Interviewer: How does an antibody grip a surface where acidic side chains, which are costly to strip of water, sit beside a hydrophobic patch? That is the problem posed by our target, a bacterial response regulatory domain-containing protein.

The target sequence is: MRRVLIASPHAASRELLRRVLAVGDESLSISATGDTDDALAAIASSPPALVVVDLRRQDEDHPLFLGLLRKRYPTLPVIALVPGRMRILDGVRERVVDAPGESAESLHQLLESLRTAVRELVAQDLLRVLRTPVGRA

The starting antibody Fv is: VH: QVQLVQSGAEVKKPGSSVKVSCKASGYTFTDDVIHWVRQAPGQGLEWIGVIYLVFDFTAYNQKFKGRATITADKSTSTAYMELSSLRSEDTAVYYCARTSFIAEDTRRIMDVWGQGTLVTVSS VL: QIQLTQSPSSLSASVGDRVTITCSASSSVLNIYWYQQKPGKAPKAWIYKTSNLESGVPSRFSGSGSGTDYTLTISSLQPEDFATYYCQQSNALSKTFGGGTKVEIK

Designer: Every structure and outcome we discuss is computed, and none comes from an assay. Numbering is sequential along each chain. H: and L: mark the binder's heavy and light chains, and unprefixed residues are the target's.

Interviewer: What happens with H:F101E and L:S90G?

Designer: H:Phe101 in CDR-H3 rests against Asp37, Leu40 and Ala41, while L:Ser90 in CDR-L3 shares a backbone hydrogen bond with Thr36. The design underperforms the start by far in silico, with no reliable binding pose. Glutamate may be repelled by Asp37, and glycine may loosen its loop.

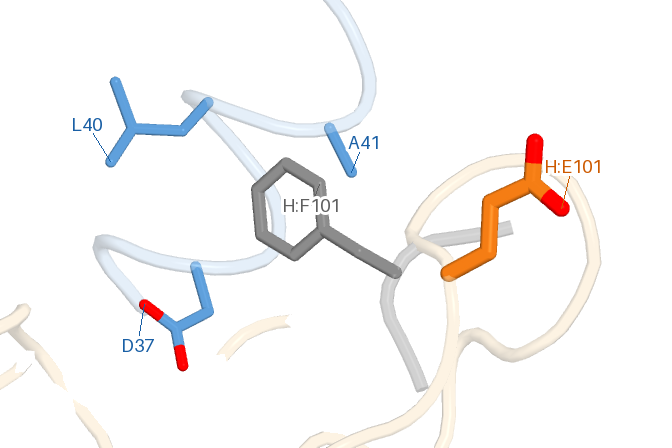
H:F101E is overlaid on the earlier pose, with the old side chain gray, the new one orange, and target Asp37, Leu40 and Ala41 blue. Dashes in these pictures mark polar contacts in a single prediction; the text goes by what most predictions agree on, which may be fewer bonds.

Interviewer: And H:Y52R with L:N91Y?

Designer: H:Tyr52 in CDR-H2 hydrogen-bonds to Asp37 and touches Leu40, and L:Asn91 hydrogen-bonds to Thr36 and the Pro9 backbone. This pair heavily underperforms the start in silico. Its placement is uncertain, but arginine may fit poorly where the ring sat, or the new tyrosine may crowd its site.

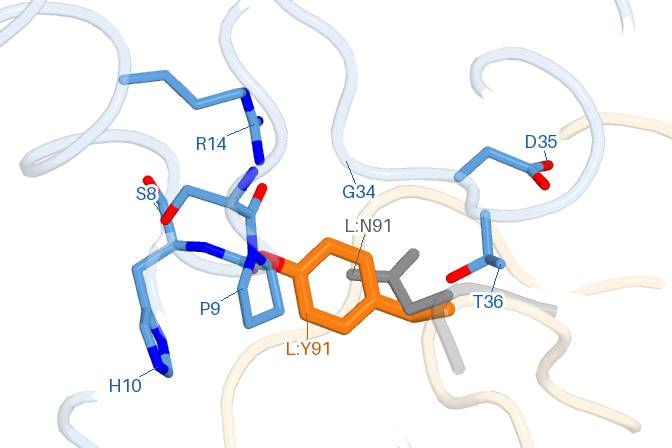
L:N91Y is overlaid on the earlier pose near Pro9, Arg14 and Thr36.

Interviewer: What about H:F101L with L:L30S?

Designer: Alongside the ring lying on the Asp37 helix, this replaces L:Leu30 in CDR-L1, which touches Arg14 and Gly34. In silico it greatly underperforms the start, and no dependable complex emerges. Both substitutions remove hydrophobic surface, perhaps too much together.

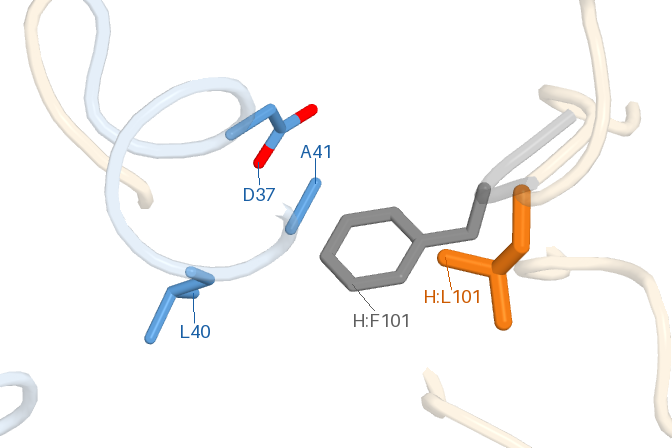
H:F101L is overlaid on the earlier pose beside Asp37, Leu40 and Ala41.

Interviewer: How about H:F55L with H:F101I?

Designer: H:Phe55 in CDR-H2 lies among Leu40, Ala44, Leu68, Arg72 and Tyr73, sharing Leu40 with H:Phe101. The design underperforms the start by a wide margin in silico. It has no trustworthy pose, so I can only infer that shape matters as well as hydrophobicity.

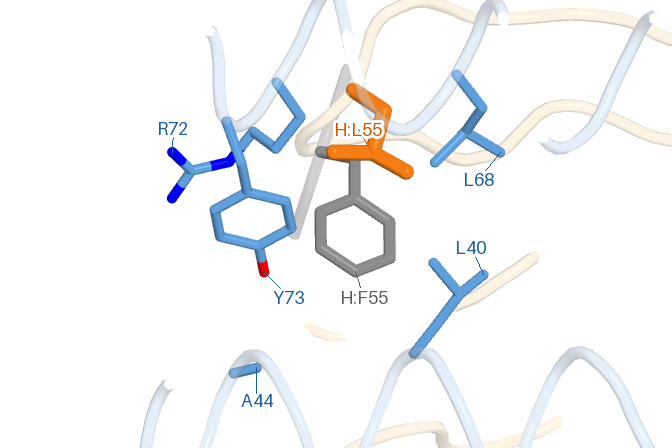
H:F55L is shown among Leu40, Ala44, Leu68, Arg72 and Tyr73.

Interviewer: And H:F101L with L:A92N?

Designer: H:Phe101 covers Asp37, Leu40 and Ala41, whereas L:Ala92 only grazes Thr36, Asp59 and Asp61. This outperforms the start in silico and becomes the best design so far. H:Leu101 keeps Asp37 and Ala41, and L:Asn92 hydrogen-bonds to Gln58 and leans on Asp61, though L:Ser94 loses its backbone bond to Asp61. The new polar contact may help. Since H:F101L also appeared with L:L30S, the accompanying substitution evidently matters.

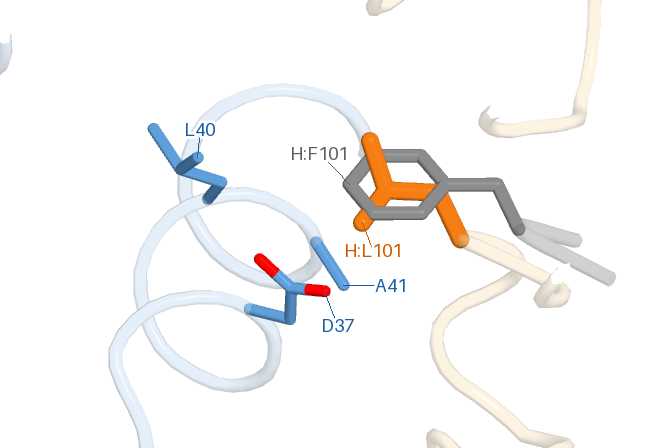
H:F101L is shown against Asp37, Leu40 and Ala41.

Interviewer: From there, what do H:F57M and L:L30N do?

Designer: H:Phe57 touches Leu64 and Leu68, and L:Leu30 now meets Gly34 and Asp35. The result greatly underperforms the best design so far in silico. The binder sits differently, with H:Met57 on Pro63 and L:Asn30 lacking a stable partner. The old hydrophobic side chains may help set its orientation.

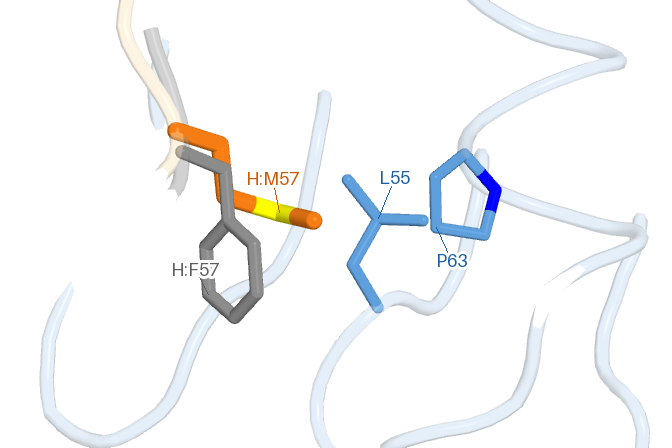
H:F57M is shown near Leu55 and Pro63, with the old binder overlaid on the new pose.

Interviewer: What of L:N91E with L:N92Q?

Designer: L:Asn91 has a backbone bond to Thr36, and L:Asn92 reaches Gln58 and Asp61. In silico the pair underperforms severely, leaving the pose unresolved. Extra negative charge plausibly suits this acidic surface poorly, and both side chains also grow longer.

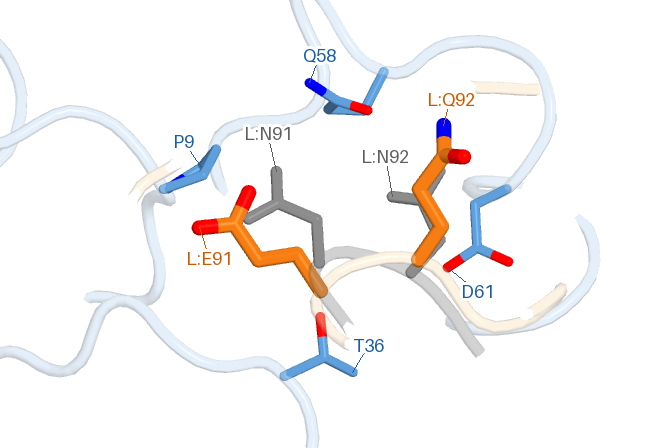
L:N91E and L:N92Q are overlaid on the earlier pose near Pro9, Thr36, Gln58 and Asp61.

Interviewer: And H:Y52F, H:R108E and L:S28N together?

Designer: H:Tyr52 hydrogen-bonds to Asp37, H:Arg108 forms a salt bridge with Asp38, and L:Ser28 has no lasting contact. This design also underperforms by far in silico, without a credible pose. Likely causes are the missing hydroxyl and a carboxylate facing aspartates, though their effects cannot be separated.

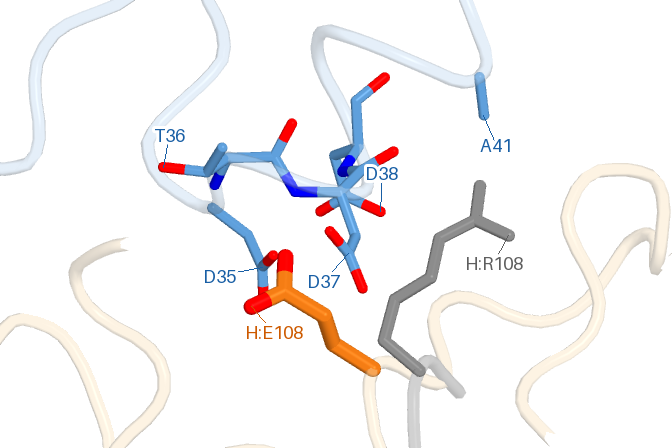
H:R108E is overlaid on the earlier pose near Asp35, Asp37 and Asp38.

Interviewer: How do H:F55H and L:L93F fare?

Designer: H:Phe55 occupies the patch between Leu40 and Tyr73, and L:Leu93 touches Thr36, Leu64 and Phe65. The design outperforms in silico, so both substitutions carry forward. L:Phe93 keeps those neighbours and adds Leu40 and Leu68, while H:His55 gives up Ala44 and L:Lys95 loses its salt bridge to Asp37. Fuller packing by the larger side chain may outweigh those losses, but its effect is not isolated.

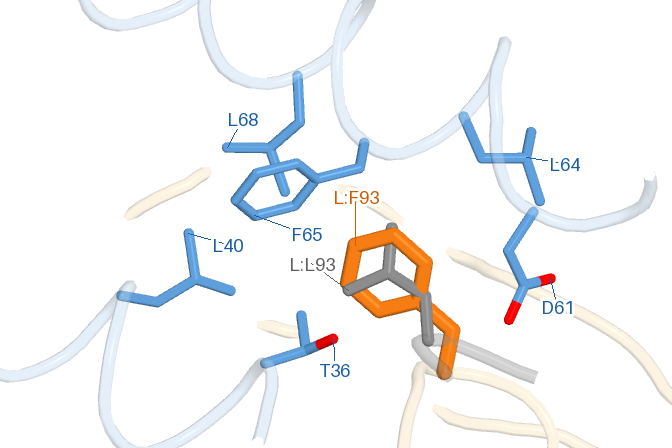
L:L93F is shown with Thr36, Leu40, Leu64, Phe65 and Leu68.

Interviewer: What about H:H55F with H:T99Q?

Designer: H:His55 contacts Leu40, Leu68, Arg72 and Tyr73, and H:Thr99 just brushes Asp37. This roughly ties with the best design so far in silico and is not kept. H:Phe55 regains Ala44, H:Gln99 hydrogen-bonds to Asp37, and the L:Lys95 salt bridge returns, while L:Asn92 leaves Asp61. The added contacts bring no clear predicted benefit.

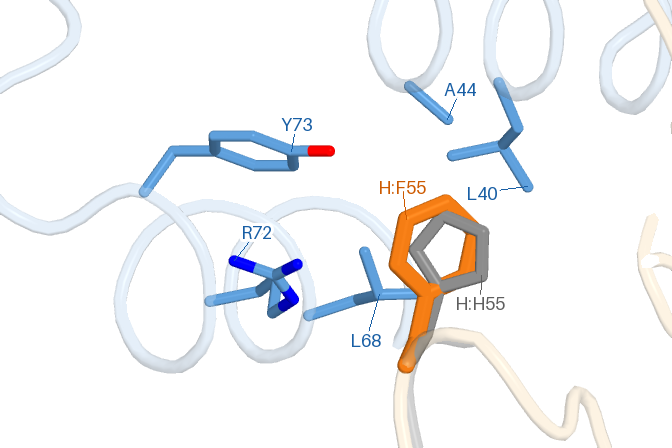
H:H55F is shown among Leu40, Ala44, Leu68, Arg72 and Tyr73.

Interviewer: And H:H55K with L:K49E?

Designer: H:His55 sits in that same patch, and L:Lys49 in CDR-L2 pairs with the charge of Asp38. The design underperforms steeply in silico and cannot be placed with confidence. Each substitution could bring like charges together, lysine near Arg72 and glutamate near Asp38.

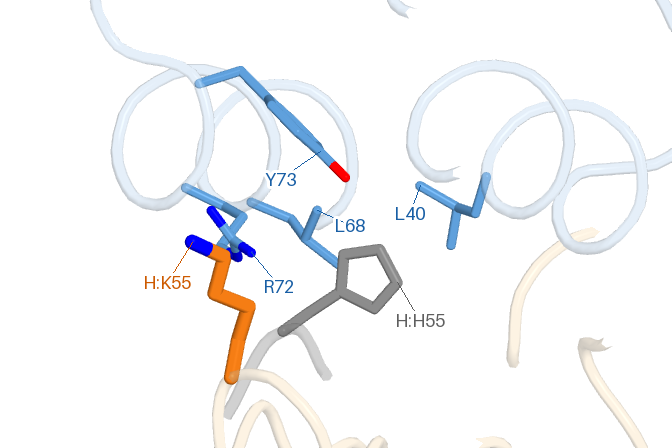
H:H55K is overlaid on the earlier pose near Leu40, Leu68, Arg72 and Tyr73.

Interviewer: What follows from H:D32Y, H:H55F and L:N92A?

Designer: H:Asp32 in CDR-H1 has no consistent target contact, H:His55 lies by Leu68 and Tyr73, and L:Asn92 now just rests on Asp61. This combination outperforms in silico and becomes the best design so far. H:Phe55 recovers Ala44, L:Ala92 still meets Asp61, and H:Thr106 settles against Asp38. H:Tyr32 finds no steady partner either, but removing a negative charge might help against an acidic site. No single substitution can take the credit.

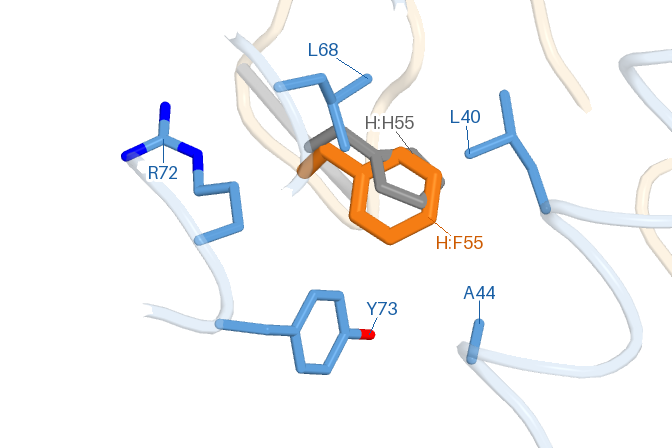
H:H55F is shown beside Leu40, Ala44, Leu68, Arg72 and Tyr73.

Interviewer: How about H:F57V, H:L101F and L:N91S?

Designer: H:Phe57 touches Leu68, H:Leu101 touches Asp37 and Ala41, and L:Asn91 has its backbone bond to Thr36. In silico the design underperforms by a large margin. Yet H:Val57 and L:Ser91 keep those partners, and H:Phe101 meets Leu40 and Ala41, so the contacts do not explain the drop.

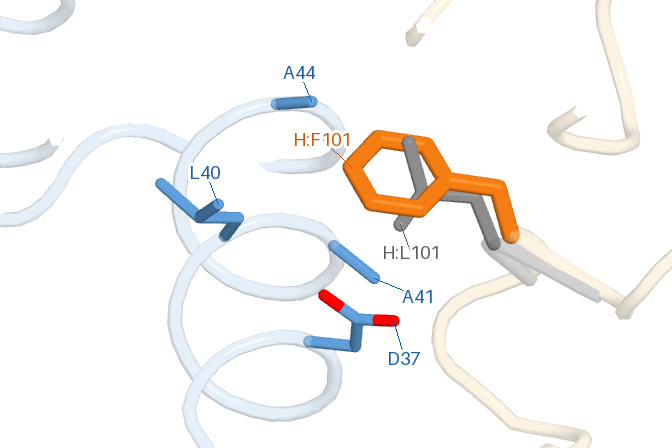
H:L101F is shown with Asp37, Leu40, Ala41 and Ala44.

Interviewer: And H:D56Q, H:T106Y and L:S94N?

Designer: H:Asp56 skims Arg72, H:Thr106 rests on Asp38, and L:Ser94 hydrogen-bonds to Asp61 through both backbone and side chain. This underperforms in silico. H:Tyr106 stays on Asp38, but H:Gln56 only grazes Lys71, L:Asn94 hardly reaches Glu60, and L:Phe93 loses its backbone bond to Asp61. The lost bonding around Asp61 is a likely cause.

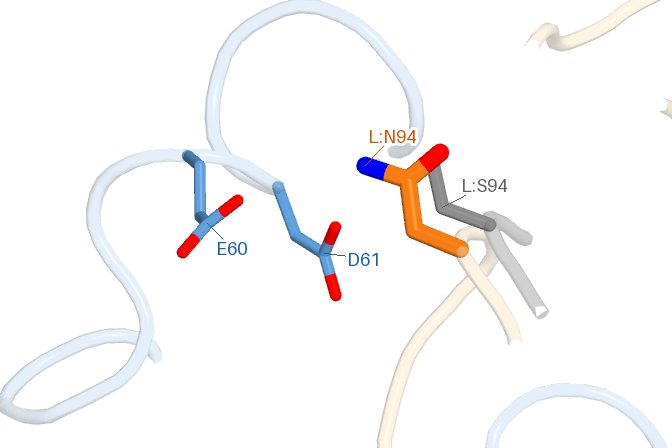
L:S94N is shown near Glu60 and Asp61.

Interviewer: What about H:I102R, H:A103Y and L:F93W?

Designer: H:Ile102 and H:Ala103 lightly brush the helix around Ala41, while L:Phe93 nestles against Leu40, Leu64, Phe65 and Leu68. The design underperforms the best design so far in silico. H:Arg102 remains peripheral, and H:Tyr103 gains Ala42 and Ser45. L:Trp93 keeps the hydrophobic neighbours but loses Asp61, and H:Thr106 leaves Asp38. The added bulk may nudge both loops out of position.

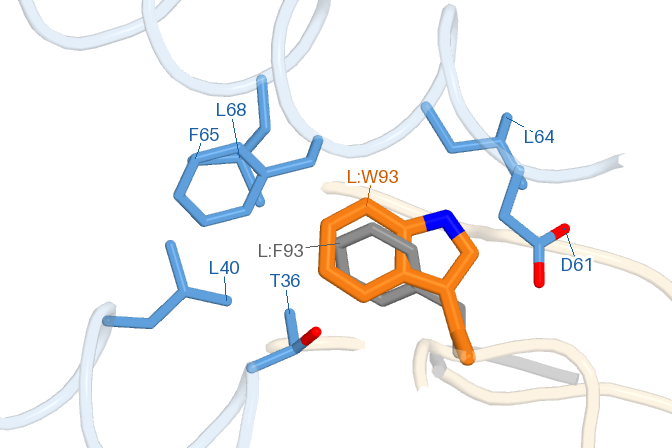
L:F93W is shown with Leu40, Asp61, Leu64, Phe65 and Leu68.

Interviewer: Which design ranks highest overall?

Designer: The one that differs from the start by H:D32Y, H:F101L and L:L93F. It far outperforms the start in silico, and its interface is predicted with confidence.

Its sequence is: VH: QVQLVQSGAEVKKPGSSVKVSCKASGYTFTDYVIHWVRQAPGQGLEWIGVIYLVFDFTAYNQKFKGRATITADKSTSTAYMELSSLRSEDTAVYYCARTSLIAEDTRRIMDVWGQGTLVTVSS VL: QIQLTQSPSSLSASVGDRVTITCSASSSVLNIYWYQQKPGKAPKAWIYKTSNLESGVPSRFSGSGSGTDYTLTISSLQPEDFATYYCQQSNAFSKTFGGGTKVEIK

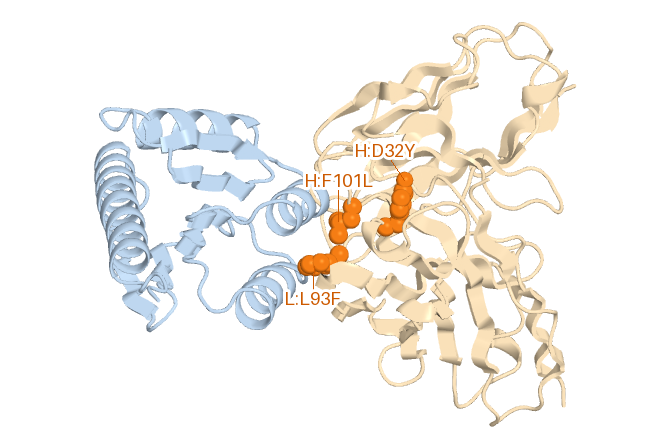
The whole complex shows the target in pale blue and the binder in pale orange, with side chains that differ from the start as orange spheres.

Interviewer: So what does this target want from a binder?

Designer: Because substitutions come in groups, the lessons for each position are inferences. The predictions favor phenylalanines at H:55, H:57 and L:93 over the hydrophobic patch around Leu40 and Leu68, with leucines at H:101 beside Ala41 and at L:30 beside Gly34.

They also favor partners for the acidic side chains: the H:Tyr52 hydroxyl for Asp37, positive H:Arg108 and L:Lys49 for Asp38, and small, polar L:Ser94 for Asp61. In the same loop, L:Asn91 keeps a backbone bond to Thr36.

They disfavor designs that add glutamate near the target's aspartates, trim several hydrophobic contacts at once, or enlarge CDR-L3 side chains at the expense of the hydrogen bonds to Asp61.